The binder covers a mostly helical surface of a DUF4332 domain-containing protein from Cyanobacteriota, where arginine and lysine side chains lie among nonpolar ones. The binder is an 80-residue miniprotein. All structures and outcomes described here are computed, and no binding has been measured.

Target sequence: MNIPHQYRSPMASPAYPLEQLPGLSATHAQGMARLGLTSTDQLRRYGATIDHRQTLAKKIQVPLRYVTKWVILAELARVPAVGCEFNGLLLHAGIISVAQLADATAQGLYTRLRRLHVATLQRNDLCPTPDQVSLWIQQAKVLARSA

Starting binder sequence: MIKKYFKELFEEQLKYFNEENIIEWRAKSQEKLFEATKEFEEEIEKIEDEKERKEKEKELEEGQQDYEDYKAKFLYKFLQ

The two are predicted to dock like this:
Amino acid sequence: MNIPHQYRSPMASPAYPLEQLPGLSATHAQGMARLGLTSTDQLRRYGATIDHRQTLAKKIQVPLRYVTKWVILAELARVPAVGCEFNGLLLHAGIISVAQLADATAQGLYTRLRRLHVATLQRNDLCPTPDQVSLWIQQAKVLARSA
Amino acid sequence: MIKKYFKELFEEQLKYFNEENIIEWRAKSQEKLFEATKEFEEEIEKIEDEKERKEKEKELEEGQQDYEDYKAKFLYKFLQ
């Protein structure tokens, strides 16, 4: 049966093709499309419950943790300045939700990203700027405030 | 001493990890970090020697960063 109406975005929000999510192949995207999931917004809404993530994992024959990863990345992509360009970096730094990002301090998160970037890439000039990090947090706070 | 405490605290929190409760687990592990940090801050504030106090403050900051790194590395590896 069709995906419930609440999984179609009636309001403007960032939405990306699922293949922009790290590790999500065309084959994975085809499997998700059979469930009516073709964008990151649809995936994050559907995957908000563990039961749905388990159902998806079984249907497309991947470990549950893969679906959980993609749902986290899709949730982070809600932040316009993060999108799919920086959602993976945030996950690498330990950020797994918009609420968590909203609670971060710009200085603390930037410091963590600098340490991670230096340790991994050894090139400081490729790290997001403090202004970009501040914007991510500000946008995350707006999204979290919608309670 | 402080850094060892945070390492052991993370190892204890890891015992409760369950992939079905990852968001709740992360939030709980963060609460434990904040609780321990507050306790150390209170003890460090009692240190009269400024040099010793600053050294302990730096150790506390490093321990907190280590804790966050342990958590981030674990989650990243698990979700691969």

Each mutant is built on and compared with the current lead, the best design so far, which is initially the starting sequence. All mutations are in the binder.

The first mutant combines E to Y at position 19, a loop site against target L64, with D to Y at position 69, where the third helix forms salt bridges with target R112 and R115. Given these mutations, it is expected to fall far short of the current lead in binding. No reliable placement on the target emerges. Either bulky ring might be hard to accommodate, but the pair does not distinguish them.

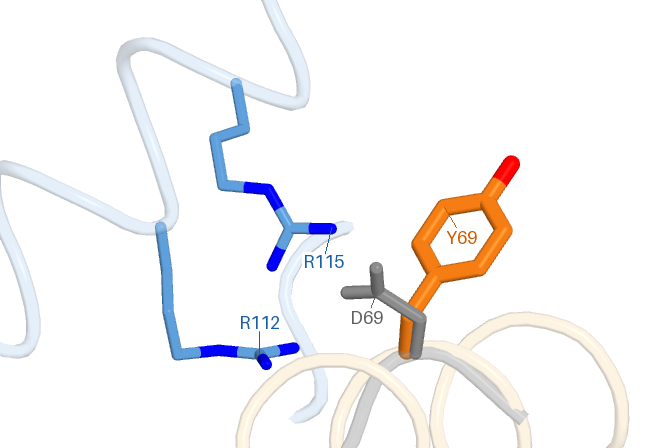
D to Y at position 69, overlaid on the earlier pose near target R112 and R115, with the old side chain gray, the new one orange and target residues blue. In every panel, a dashed line is a polar contact in that particular model; the text follows the consensus of the predictions, so the two can differ.

The next mutant carries R to T at position 26 and L to D at position 79. Binder R26, in the second helix, rests on target I96 and Q100, while binder L79 lies against target T68, K69 and L91. Predicted affinity is greatly diminished, and the binding mode becomes uncertain. Threonine lacks the reach of arginine, and aspartate puts a charge where leucine offered nonpolar surface, so both could contribute.

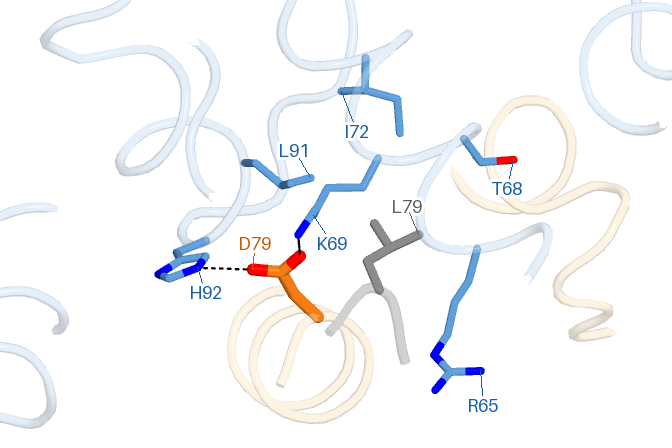
L to D at position 79, with target R65, T68, K69, I72, L91 and H92.

Two aromatics of the third helix are replaced next, by Y to Q at position 76 and F to T at position 78. The tyrosine contacts target H92, and the phenylalanine lies along target R65, with a backbone hydrogen bond to it. Applied to the current lead, the pair strongly disfavors modelled binding. Binder Q76 keeps contact with target H92 and adds a hydrogen bond, but binder T78 only grazes target R65, and binder E19 leaves target L64. Losing the ring against the arginine is a plausible cause, though it is not isolated.

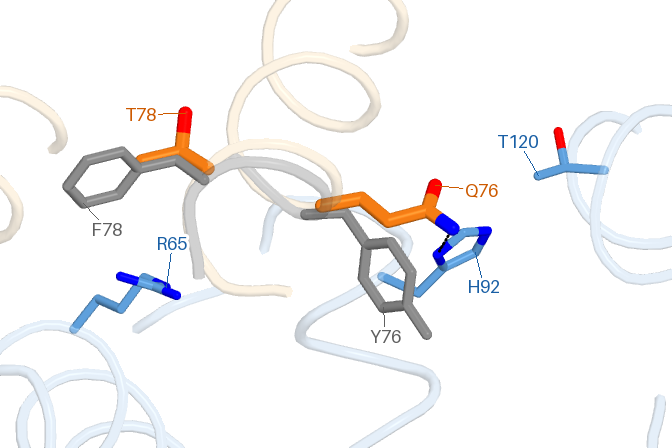
Y to Q at position 76 and F to T at position 78, with target R65, H92 and T120.

Another mutant joins E to M at position 68, which contacts target R112, with L to V at position 79, beside target T68, K69 and L91. We would expect its binding to be much weaker than the current lead's. The complex cannot be modelled with confidence. Methionine gives up a charge complementary to arginine, and valine may be too short to fill the leucine's place.

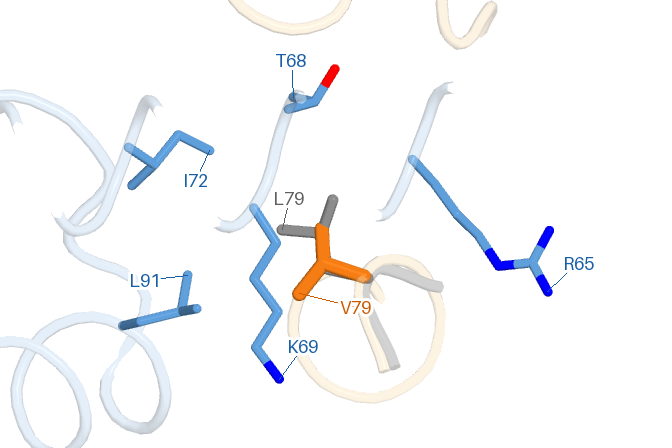
L to V at position 79, overlaid on the earlier pose near target R65, T68, K69, I72 and L91.

The aromatics facing target H92 and R65 are revisited with Y to E at position 76 and F to V at position 78. Where these mutations are made, predicted affinity drops steeply. Both new side chains keep only marginal contact with their partners, and added contacts of binder Q65 with target R112 and binder L75 with target G94 do not compensate. A small, branched residue at position 78 has now accompanied a large loss twice, which suggests a role for the ring.

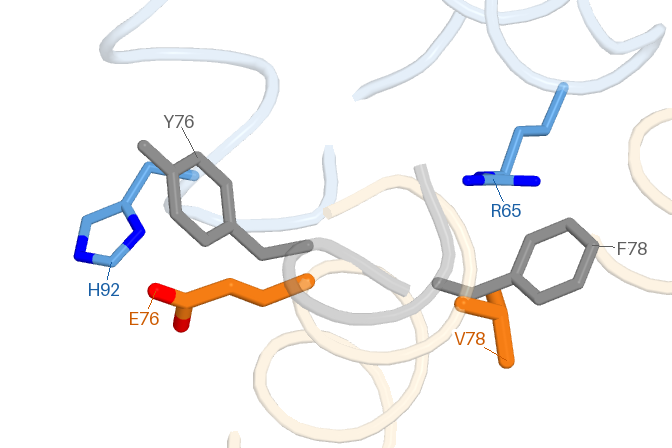
F to V at position 78 and Y to E at position 76, with target R65 and H92.

A single mutation, L to F at position 75, alters a third-helix residue that just brushes target I96. As far as predicted binding goes, it is highly detrimental. No dependable pose remains. Although the leucine makes little contact, the space around it may not admit a rigid aromatic ring.

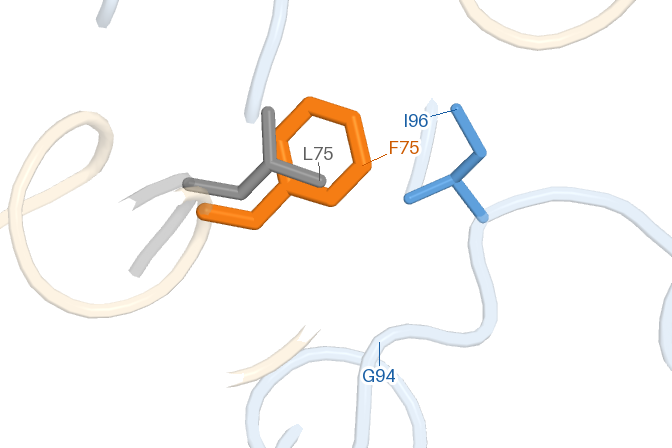
L to F at position 75, with target G94 and I96.

The following mutant has I to Q at position 23 and Q to F at position 80. Binder I23 lightly touches target I96, and the terminal Q80 lightly touches target R65 and Y66. Given this pair, binding is expected to be far below the current lead's. The binder shifts on the target, and neither new residue holds a stable contact. These light contacts may help position it, but the responsible mutation is unresolved.

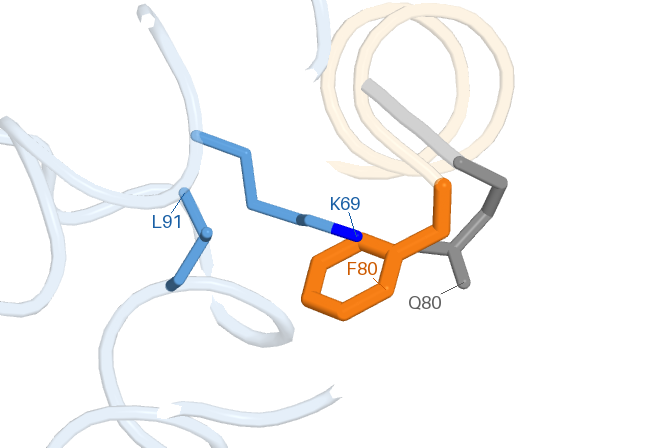
Q to F at position 80, with target K69 and L91.

E to Y at position 19, the loop site against target L64, is now tested alone. Computed affinity is sharply reduced, and again no trustworthy pose is found. This mutation is therefore enough to account for the first mutant's result, leaving the effect of tyrosine at position 69 unknown. The loop may need a slimmer side chain, or an acidic one near target R65.

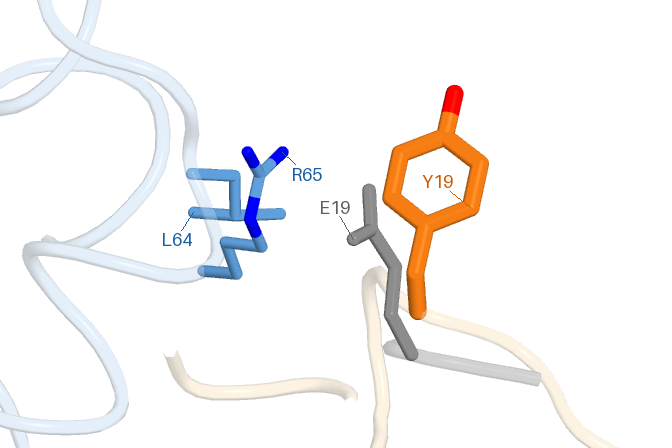
E to Y at position 19, with target L64 and R65.

Q to E at position 65 is then paired with Y to K at position 76, at sites contacting target R115 and H92, respectively. Applied to the current lead, these mutations weigh heavily against predicted binding. The binder has no well-defined placement. Lysine may be unwelcome on an already basic surface, whereas glutamate near arginine would seem favorable, so the cause stays uncertain.

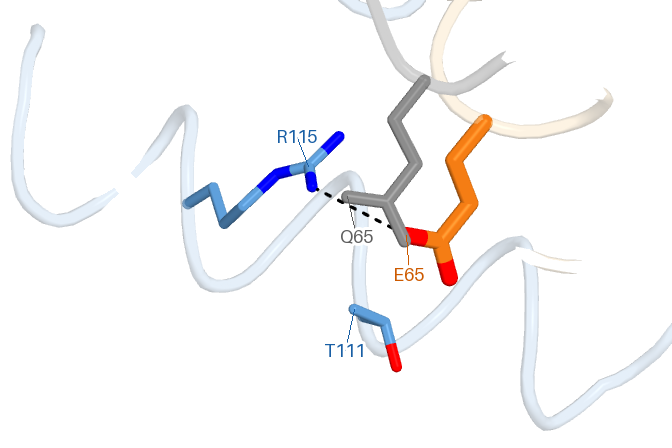
Q to E at position 65, with target T111 and R115.

The next mutant carries F to K at position 34, a second-helix site without stable target contact, and L to I at position 75, at the fringe of target I96. We would expect stronger binding than the current lead's. Binder K34 forms a salt bridge with target D103, and binder I75 now sits against target I96. Charge pairing and a closer aliphatic fit could each help. Both mutations are carried forward in the new lead.

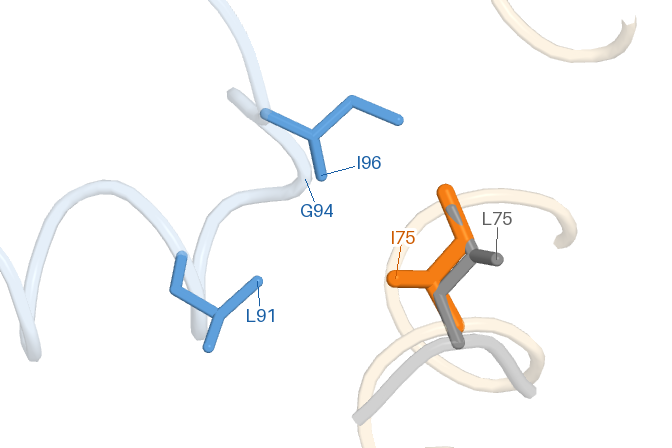
L to I at position 75, with target L91, G94 and I96.

On this background, I to Y at position 75 replaces the side chain resting on target I96. Modelled affinity falls markedly, and no credible complex is obtained. Phenylalanine and tyrosine have each produced a large loss here, consistent with a site that has room only for a compact side chain.

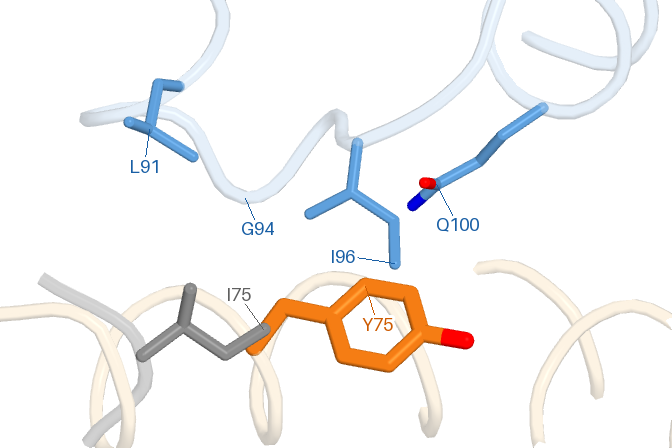
I to Y at position 75, with target L91, G94, I96 and Q100.

I to E at position 22 changes a second-helix residue in glancing contact with target T68 and I96. For predicted binding, the mutation is severely detrimental. The pose becomes unreliable. A carboxylate in these largely nonpolar surroundings would probably shed water without finding a partner, and the binder's own packing could also suffer.

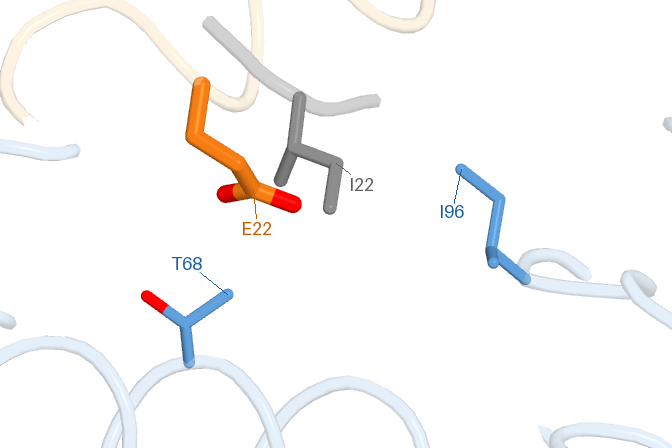
I to E at position 22, with target T68 and I96.

D to I at position 69 replaces an aspartate that, in the current lead, only skims target R112. Given this mutation, the mutant is expected to surpass the current lead in binding. Binder I69 nestles against target R112, R115 and L116. Binder D66 gains a salt bridge with target R115 and binder K73 reaches target L116, although binder R26 approaches the like-charged target R112. Arginine has a hydrocarbon stem as well as a charged tip, and covering those stems and the leucine likely outweighs a poorly engaged acid. This mutant becomes the lead.

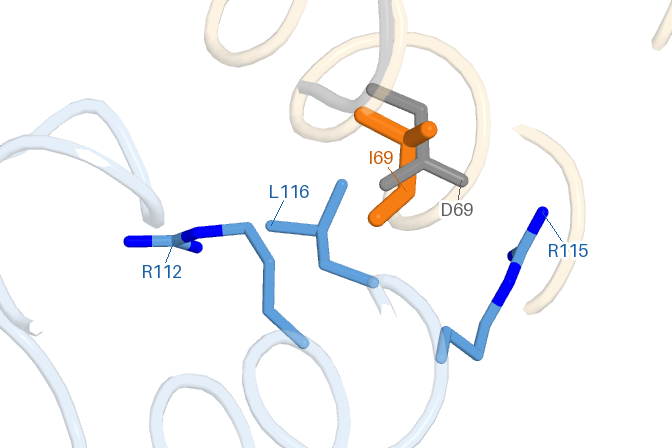
D to I at position 69, with target R112, R115 and L116.

N to H at position 21, a loop site with no persistent target contact, is combined with Y to E at position 76, against target H92. Predicted affinity is improved over the current lead. Binder H21 grazes target I50, while binder E76 contacts target H92 and hydrogen-bonds to it. Binder E20 gains a backbone hydrogen bond to target R53 and binder Q65 meets target R112, while binder K73 leaves target L116. Neither mutation can be credited alone, and both are kept. Glutamate is evidently tolerated at position 76, which points toward position 78 in the earlier pairing, although the background differs.

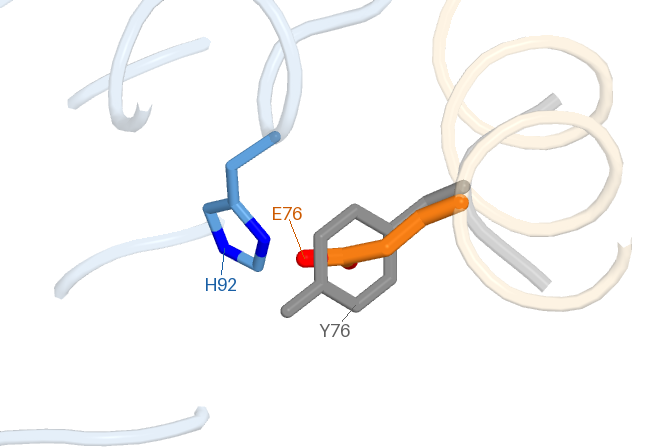
Y to E at position 76, with target H92.

K to I at position 71 alters a third-helix residue that makes no lasting contact with the target. Applied to the current lead, it favors computed binding. The isoleucine also stays clear of the target, but binder I22 now settles against target I96. Direct contacts at position 71 do not explain the gain, which may reflect better packing within the binder or less positive charge. The mutation is retained.

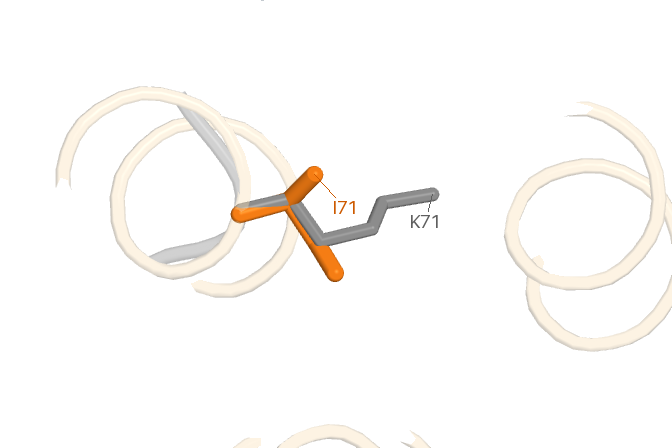
K to I at position 71, with no target residue close enough to be drawn.

Another mutant pairs E to D at position 68 with L to I at position 79. Binder E68 contacts target R112 and forms a salt bridge with it, and binder L79 touches target R65, T68, K69 and L91. We would expect weaker binding than the current lead's. Binder D68 preserves both interactions, but binder I79 keeps only target K69 and L91, and binder I22 and I23 lose target I96. The contacts implicate the altered branching at position 79, without proving it responsible.

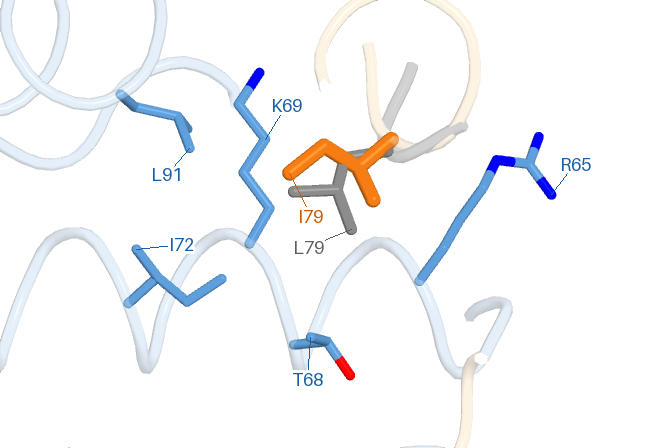
L to I at position 79, with target R65, T68, K69, I72 and L91.

E to Q at position 68 neutralizes the residue paired with target R112. Where this mutation is made, predicted affinity is roughly preserved. Binder Q68 still lies against the arginine, without the salt bridge, suggesting that the charge contributes little on balance. The current lead is unchanged.

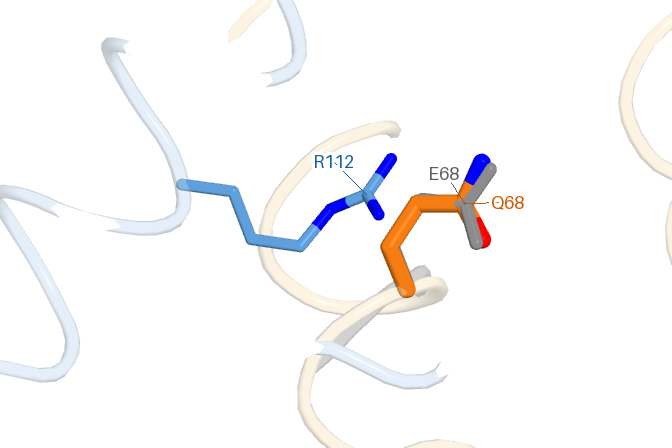
E to Q at position 68, with target R112.

The best design overall is the mutant that introduced K to I at position 71. It differs from the start by binder H21, K34, I69, I71, I75 and E76, has a confidently modelled interface, and is predicted to bind far better.

Final binder sequence: MIKKYFKELFEEQLKYFNEEHIIEWRAKSQEKLKEATKEFEEEIEKIEDEKERKEKEKELEEGQQDYEIYIAKFIEKFLQ

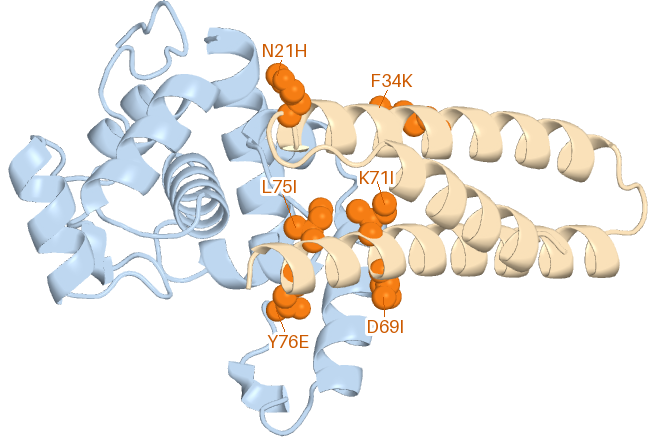
The whole final complex, with the target pale blue, the binder pale orange and side chains that differ from the start as orange spheres.

Against this target, the predictions favor aliphatic side chains of the right shape: isoleucines at binder positions 22, 23 and 75 around target I96, and at position 69 across target R112, R115 and L116. Isoleucine at position 71 helps without touching the target. Mutations tested in pairs also support keeping binder L79 against target T68, K69 and L91, and binder F78 along target R65.

Polar contacts complete the favored interface, with binder E19 at target L64 and R65, binder K34 at target D103 and binder E76 at target H92, though the last two were never tested alone. Binder R26 and Q65 are best left in place on present evidence, and position 68 accepts glutamate or glutamine. The predictions most clearly disfavor aromatic rings at binder position 75, tyrosine at position 19 and glutamate at position 22, and less directly, smaller or differently branched side chains at positions 78 and 79.